# Reshaping a minibinder for a UPF0175 family protein

Let's begin with a tryptophan. It sat on a helix of our target, a bacterial UPF0175 family protein, where side chains from the first and sixth helices of a 93-residue minibinder gathered around it.

The target: MTTVQIELPDEVVTLIGSEQKVREEAKEALVLNLVRKGAISRAKAAELLGMSLWDLPQLLARYEIPWFHYRKLDVEADLEMLRRRRG

The starting binder: SKEAVKDAFLFLAFGYPEEAVEALKGVSKEEVAEDLREVLKRLPPKVRRQIMEIVDMLVKGADPDEIMRLFKKHVRESKEGFFKLFRELKKLS

Predicted starting complex, target first:
């Protein structure tokens, strides 16, 4: 686990609502950008965000990331995680 | 079983129709309907029909490309209904 410090304009923190919300939204946005770039699978994103696979399709749709996306490089990791999560 | 049904829909949601068919191998449409009875009651009638059409193709082992085409079509037509389906499946035990 790595902590990264960044300076943000006060207005960004105010618009988002709190430092805690900033931390949560920044982590979400960075991980999902890795999905958008094709750097990680959707299953890996759920793992990194500590979120249920069932919640991921709606989140991906909110970020306008295709959730029906198929990539051969992601298949084995996705299938292993989906099988382990059974239910 | 309920777990097999949940697995099948997760595989579909992630674009793996062949694995979804395999998850329901040997399961009848009637068994799936019974497993989903409480979930389906919470969904609009149109979404229920869309879900059971997909289930029918899965248990019959239809062409994976046609299953995925139908699934994408129904999700596009009833997005909120299918997101509700996924939330209800998450809770199904």

All structures and binding effects here were predicted by a model, not measured in experiments. At each step, a script made one swap in the best binder so far, which we'll call the template.

## K6I

There was reason to expect weaker binding from K6I. Lys6, in binder helix 1, had rested against target Trp54; with isoleucine, no reliable complex emerged. Perhaps a branched side chain could not follow the ring as flexible lysine did. Lysine stayed.

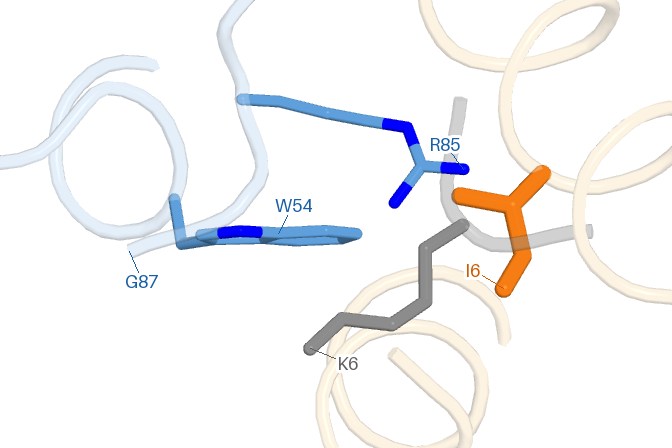
K6I, with the old side chain gray, the new one orange, and target Trp54 and Arg85 blue. Dashes in these pictures mark polar contacts in a single prediction; some don't hold up in repeat predictions, and the text doesn't count them.

## K72R

If K72R was made, binding was likely to be poorer. Lys72, in binder helix 5, had leaned on target Phe68. The arginine variant could not be placed with confidence, which left the cause unclear, and it was dropped.

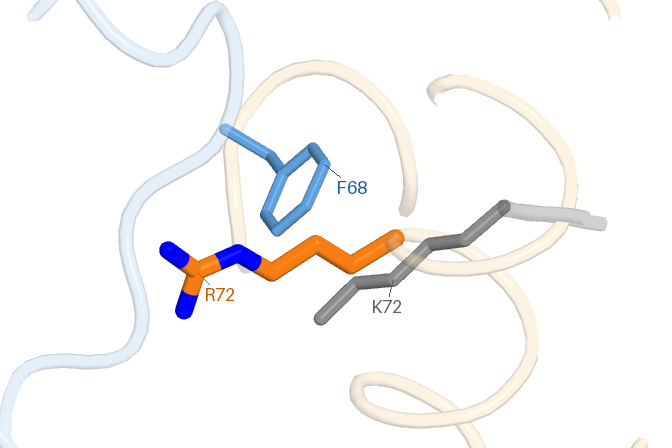
K72R beside target Phe68.

## K90R

Carrying K90R, the binder was predicted to attach less firmly. Lys90, in binder helix 6, had touched target Ser52 and Trp54 and formed a salt bridge with Asp55. Arginine kept the charge, yet the binding arrangement became uncertain, so shape probably mattered too. The template stood.

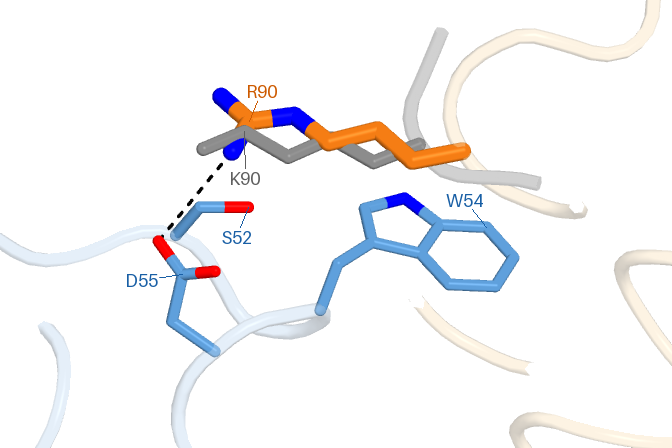
K90R with target Ser52, Trp54 and Asp55.

## F14Y

It was F14Y that came next, and predicted binding improved greatly. Phe14, in binder helix 1, had nestled among target Arg42, Leu53, Leu56 and Leu82, with a backbone hydrogen bond to Arg42. Tyrosine kept most of this, traded Leu56 for Ala43 and Trp67, and hydrogen-bonded to the backbone of Leu53. Its hydroxyl apparently found a polar partner in a largely greasy pocket.

Nearby, binder Ala13 and Gly15 gained backbone hydrogen bonds to target Trp67 and Lys72, respectively, while binder helices 5 and 6 let go of Trp67. This became the template.

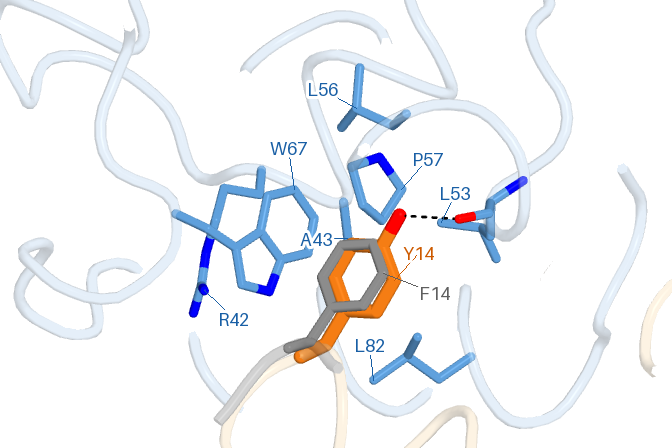
F14Y among target Arg42, Ala43, Leu53, Leu56, Trp67 and Leu82.

## K90E

With K90E in place, modelled binding fell. Glutamate still touched target Trp54 and gained a hydrogen bond to Ser52, but it put a negative charge beside Asp55. A salt bridge had presumably turned into repulsion, and the template kept lysine.

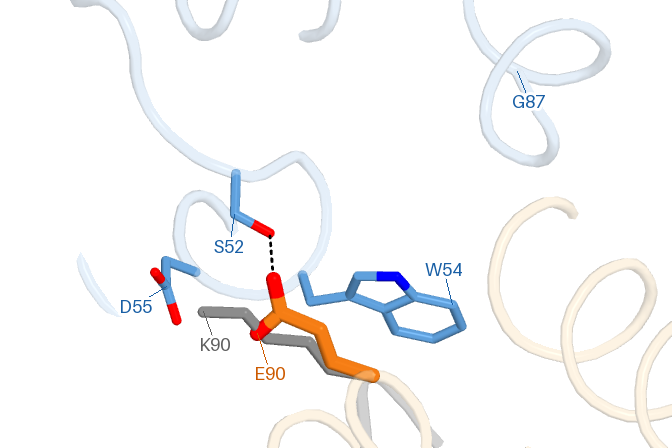
K90E near target Ser52, Trp54 and Asp55.

## K90L

In the presence of K90L, computed binding appeared sharply diminished. Leucine offered a nonpolar surface for target Trp54 but no charge for Asp55. Without a dependable structure, that explanation remained tentative. The swap was discarded.

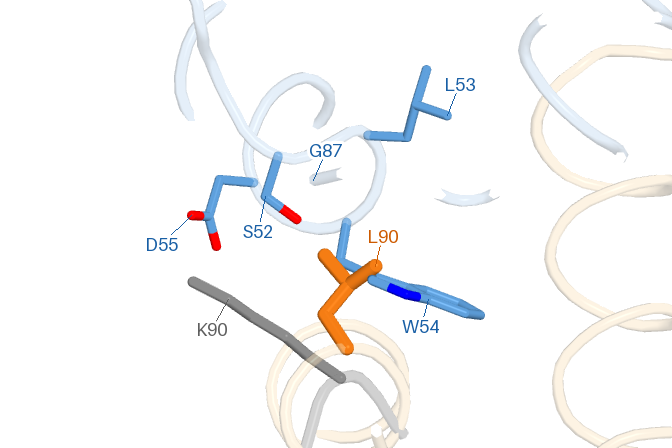
K90L laid onto the earlier design's pose, beside target Ser52, Trp54 and Asp55.

## L89M

There was reason to expect neither stronger nor weaker binding from L89M. In binder helix 6, methionine lay against target Trp54 as leucine had. Binder Phe9 also reached that ring, to no evident benefit, so leucine stayed.

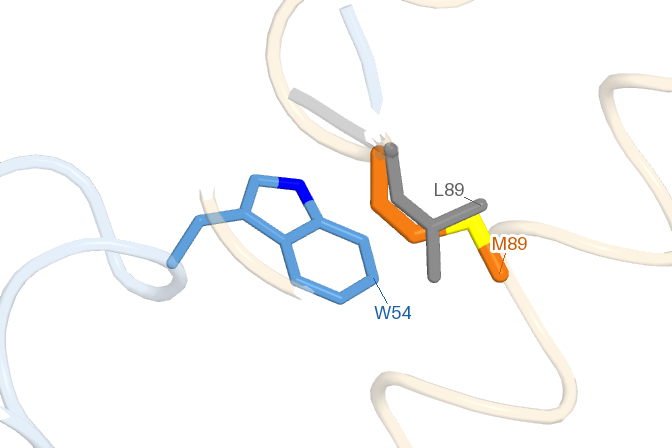
L89M beside target Trp54.

## A13I

If A13I was made, binding was likely to be comparable. Isoleucine, in binder helix 1, kept alanine's backbone bond to target Trp67 and added packing against Trp54 and Trp67. However, binder Tyr14 lost its bond to target Arg42, and binder Phe86 left Trp54. Gains and losses may have cancelled; the template was unchanged.

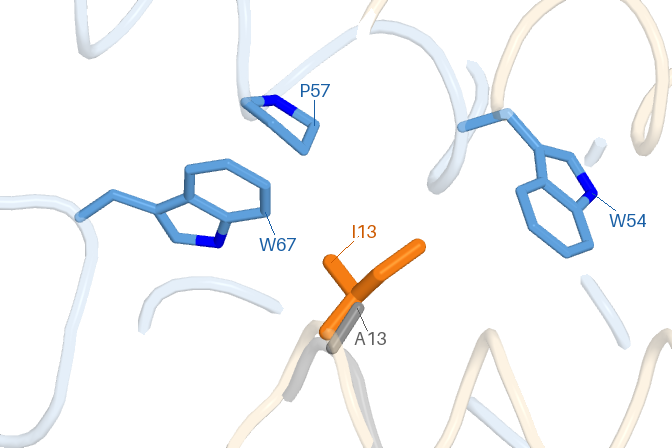
A13I with target Trp54, Pro57 and Trp67.

## F11R

Carrying F11R, the binder was expected to hold less firmly. Phe11, in binder helix 1, had covered target Leu79, Leu82 and Arg83, whereas arginine only grazed the last two. A charged group probably suited neither the leucines nor the positive neighbour. Phenylalanine remained.

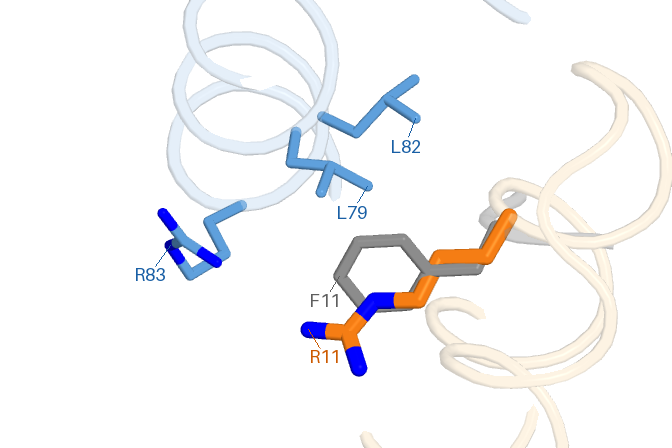
F11R facing target Leu79, Leu82 and Arg83.

## E3N

As for E3N, predicted binding held. Glu3, early in binder helix 1, had formed a salt bridge with target Arg85, while asparagine found no lasting partner. That bridge seemed to contribute little, though the template kept it.

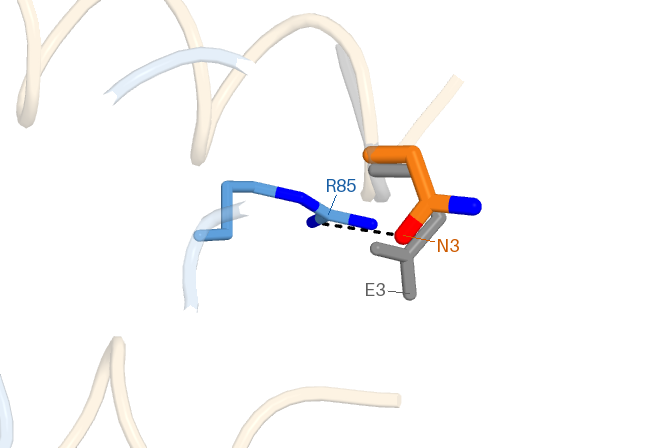
E3N near target Arg85.

## K72E

With K72E in place, modelled binding rose. Like lysine, glutamate in binder helix 5 lay against target Phe68, but it also touched His69 and hydrogen-bonded to it. A carboxylate can accept a hydrogen bond from histidine, which neither a lysine nor an arginine side chain normally does. That plausibly explained the gain, and K72E joined the template.

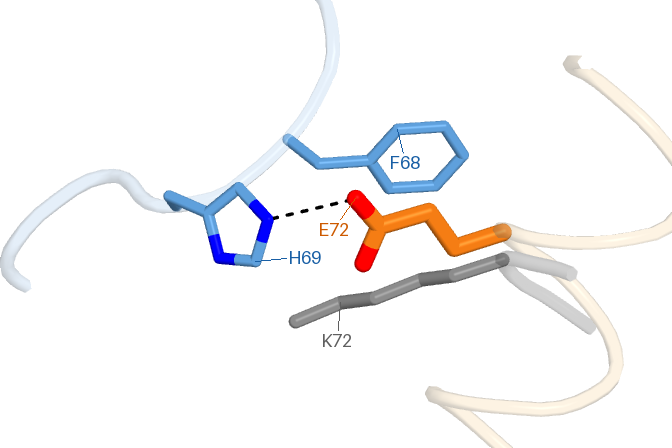
K72E with target Phe68 and His69.

## E72D

In the presence of E72D, predicted binding appeared much diminished. Aspartate retained target Phe68 but lost His69, and binder Val75 slipped off Phe68. Notice that the charge was the same: one carbon less of reach seemed to make the difference. Glutamate stayed.

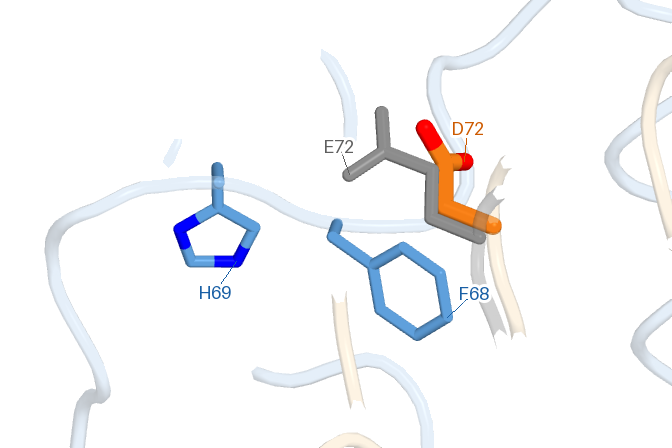
E72D beside target Phe68 and His69.

## F11H

There was reason to expect that F11H weakened binding. Histidine kept target Leu82 but gave up Leu79 and Arg83. Like arginine before it, this smaller, more polar ring suggested that the patch preferred a broad hydrophobic face. The swap was dropped.

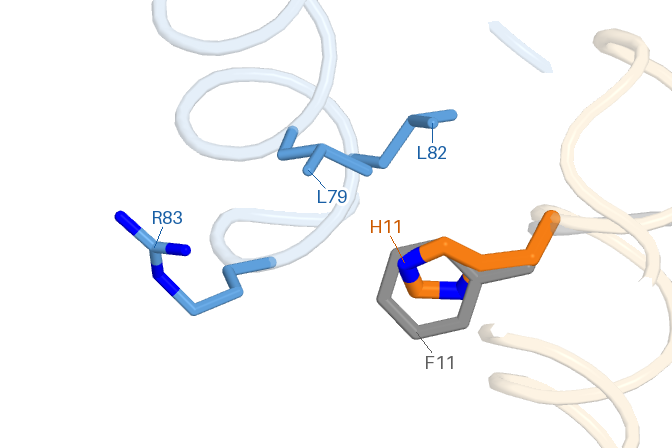
F11H with target Leu79, Leu82 and Arg83.

## Y16W

If Y16W was made, binding was likely to be far poorer. Tyr16, in the loop after binder helix 1, had contacted target Lys72, Val75, Leu79 and Leu82 and hydrogen-bonded to Asp78. Tryptophan kept only the leucines and added target Leu73. The bulkier ring, lacking a hydroxyl, presumably could not reproduce the fit, and tyrosine remained.

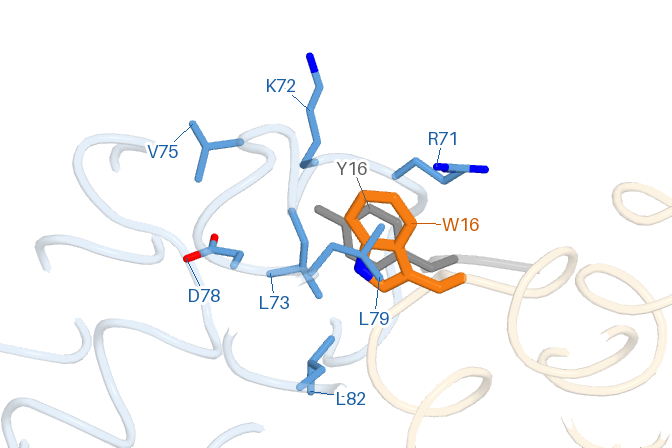
Y16W among target Lys72, Leu73, Val75, Asp78, Leu79 and Leu82.

## F83P

Carrying F83P, the binder was predicted to attach much less firmly. Phe83, in binder helix 6, had spanned target Pro57, Gln58 and Ala61; proline met only Gln58 and Trp67. Besides removing the aromatic surface, proline may have disturbed the helix. The template stood.

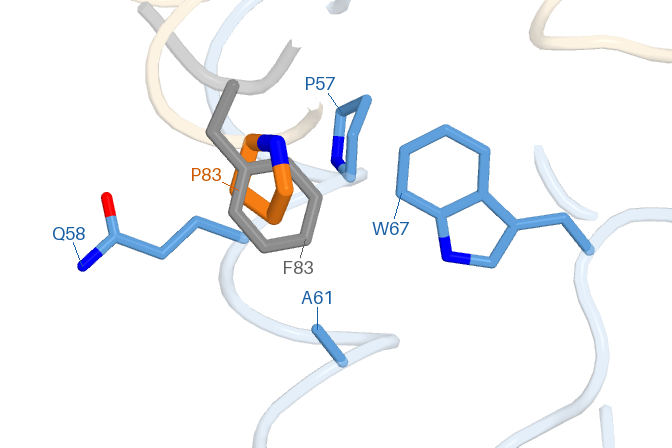
F83P with target Pro57, Gln58, Ala61 and Trp67.

## V75L

It was V75L that followed, and computed binding worsened. Valine and leucine, in binder helix 5, both touched target Phe68, so the contacts did not explain the loss. Valine stayed.

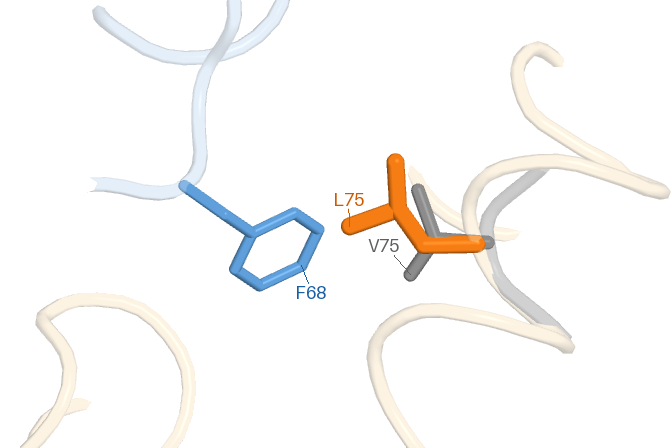
V75L beside target Phe68.

## R76E

With R76E in place, predicted binding rose. Arg76, in binder helix 5, had just brushed target His69, and glutamate just brushed Phe68. Elsewhere, binder Lys6 came near the like-charged target Arg85. None of this accounted for the gain, although longer-range electrostatics might have helped. R76E entered the template.

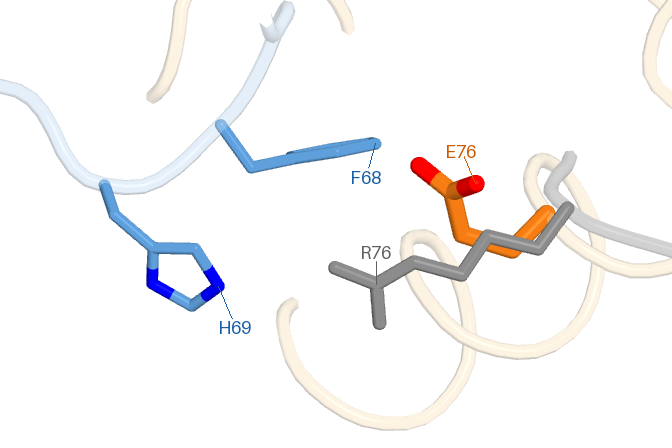
R76E near target Phe68 and His69.

## F83L

In the presence of F83L, modelled binding appeared diminished. Leucine kept target Pro57 and Gln58 but exchanged Ala61 for Trp67, and binder Phe86 lost Pro57. Both replacements at this position had missed Ala61, suggesting that the full ring mattered. Phenylalanine was retained.

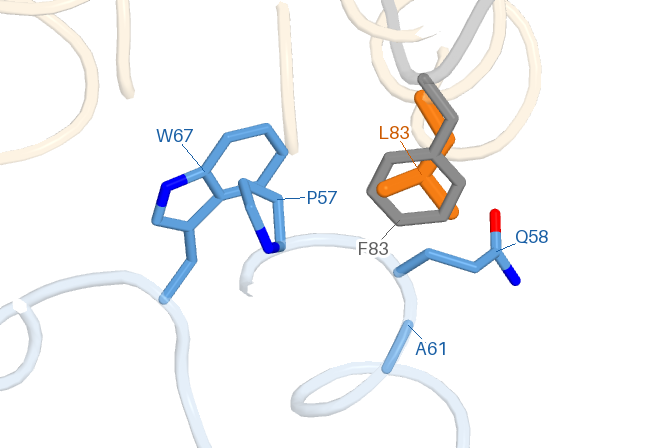
F83L facing target Pro57, Gln58, Ala61 and Trp67.

## Y14F

There was reason to expect far weaker binding from Y14F. Removing the hydroxyl cost the bond to the backbone of target Leu53, and binder Ala13 and Gly15 lost their backbone bonds to the target too. A new backbone bond with target His69 and salt bridges to target Arg71 and Arg86 evidently did not compensate. The reversal echoed the earlier step, and tyrosine stayed.

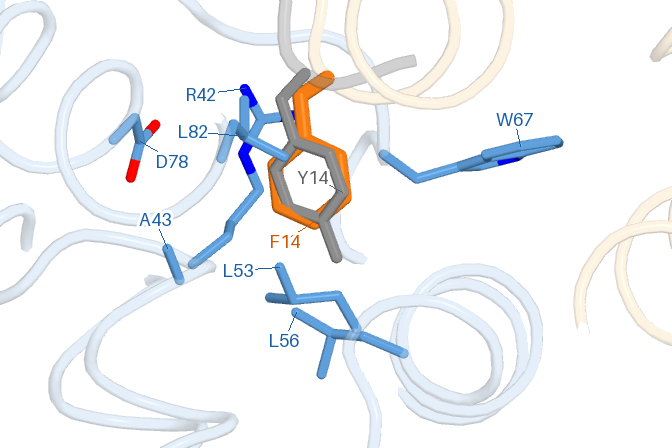
Y14F among target Arg42, Ala43, Leu53, Leu56, Trp67 and Leu82.

## F14Y, K72E and R76E together

The best design carried these three swaps and was predicted to bind far better than the start, with a confidently modelled interface.

Its sequence: SKEAVKDAFLFLAYGYPEEAVEALKGVSKEEVAEDLREVLKRLPPKVRRQIMEIVDMLVKGADPDEIMRLFEKHVEESKEGFFKLFRELKKLS

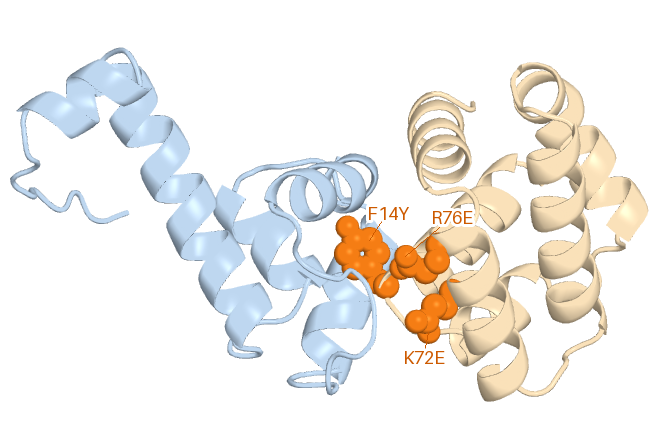
The whole final complex, with the target pale blue, the binder pale orange, and the F14Y, K72E and R76E side chains as orange spheres.

So what did this target want? Above all, the predictions favored tyrosines at binder positions 14 and 16, each combining ring packing with a hydrogen bond, to the target's Leu53 backbone and Asp78 respectively. They favored phenylalanine at binder position 11, over target Leu79 and Leu82, and at position 83, over target Pro57 and Ala61. In binder helix 5, they preferred Glu72 reaching target His69, compact Val75 against target Phe68, and Glu76 for less obvious reasons. Around target Trp54, they preferred binder Lys6 and Lys90, the latter paired with target Asp55.

Binder positions 3, 13 and 89 tolerated the swaps tried. The predictions argued against polar replacements for binder Phe11, proline at position 83, and a negative charge beside target Asp55. They also warned against trusting a conservative swap, since a missing hydroxyl or a side chain one carbon shorter was enough to cut predicted binding sharply.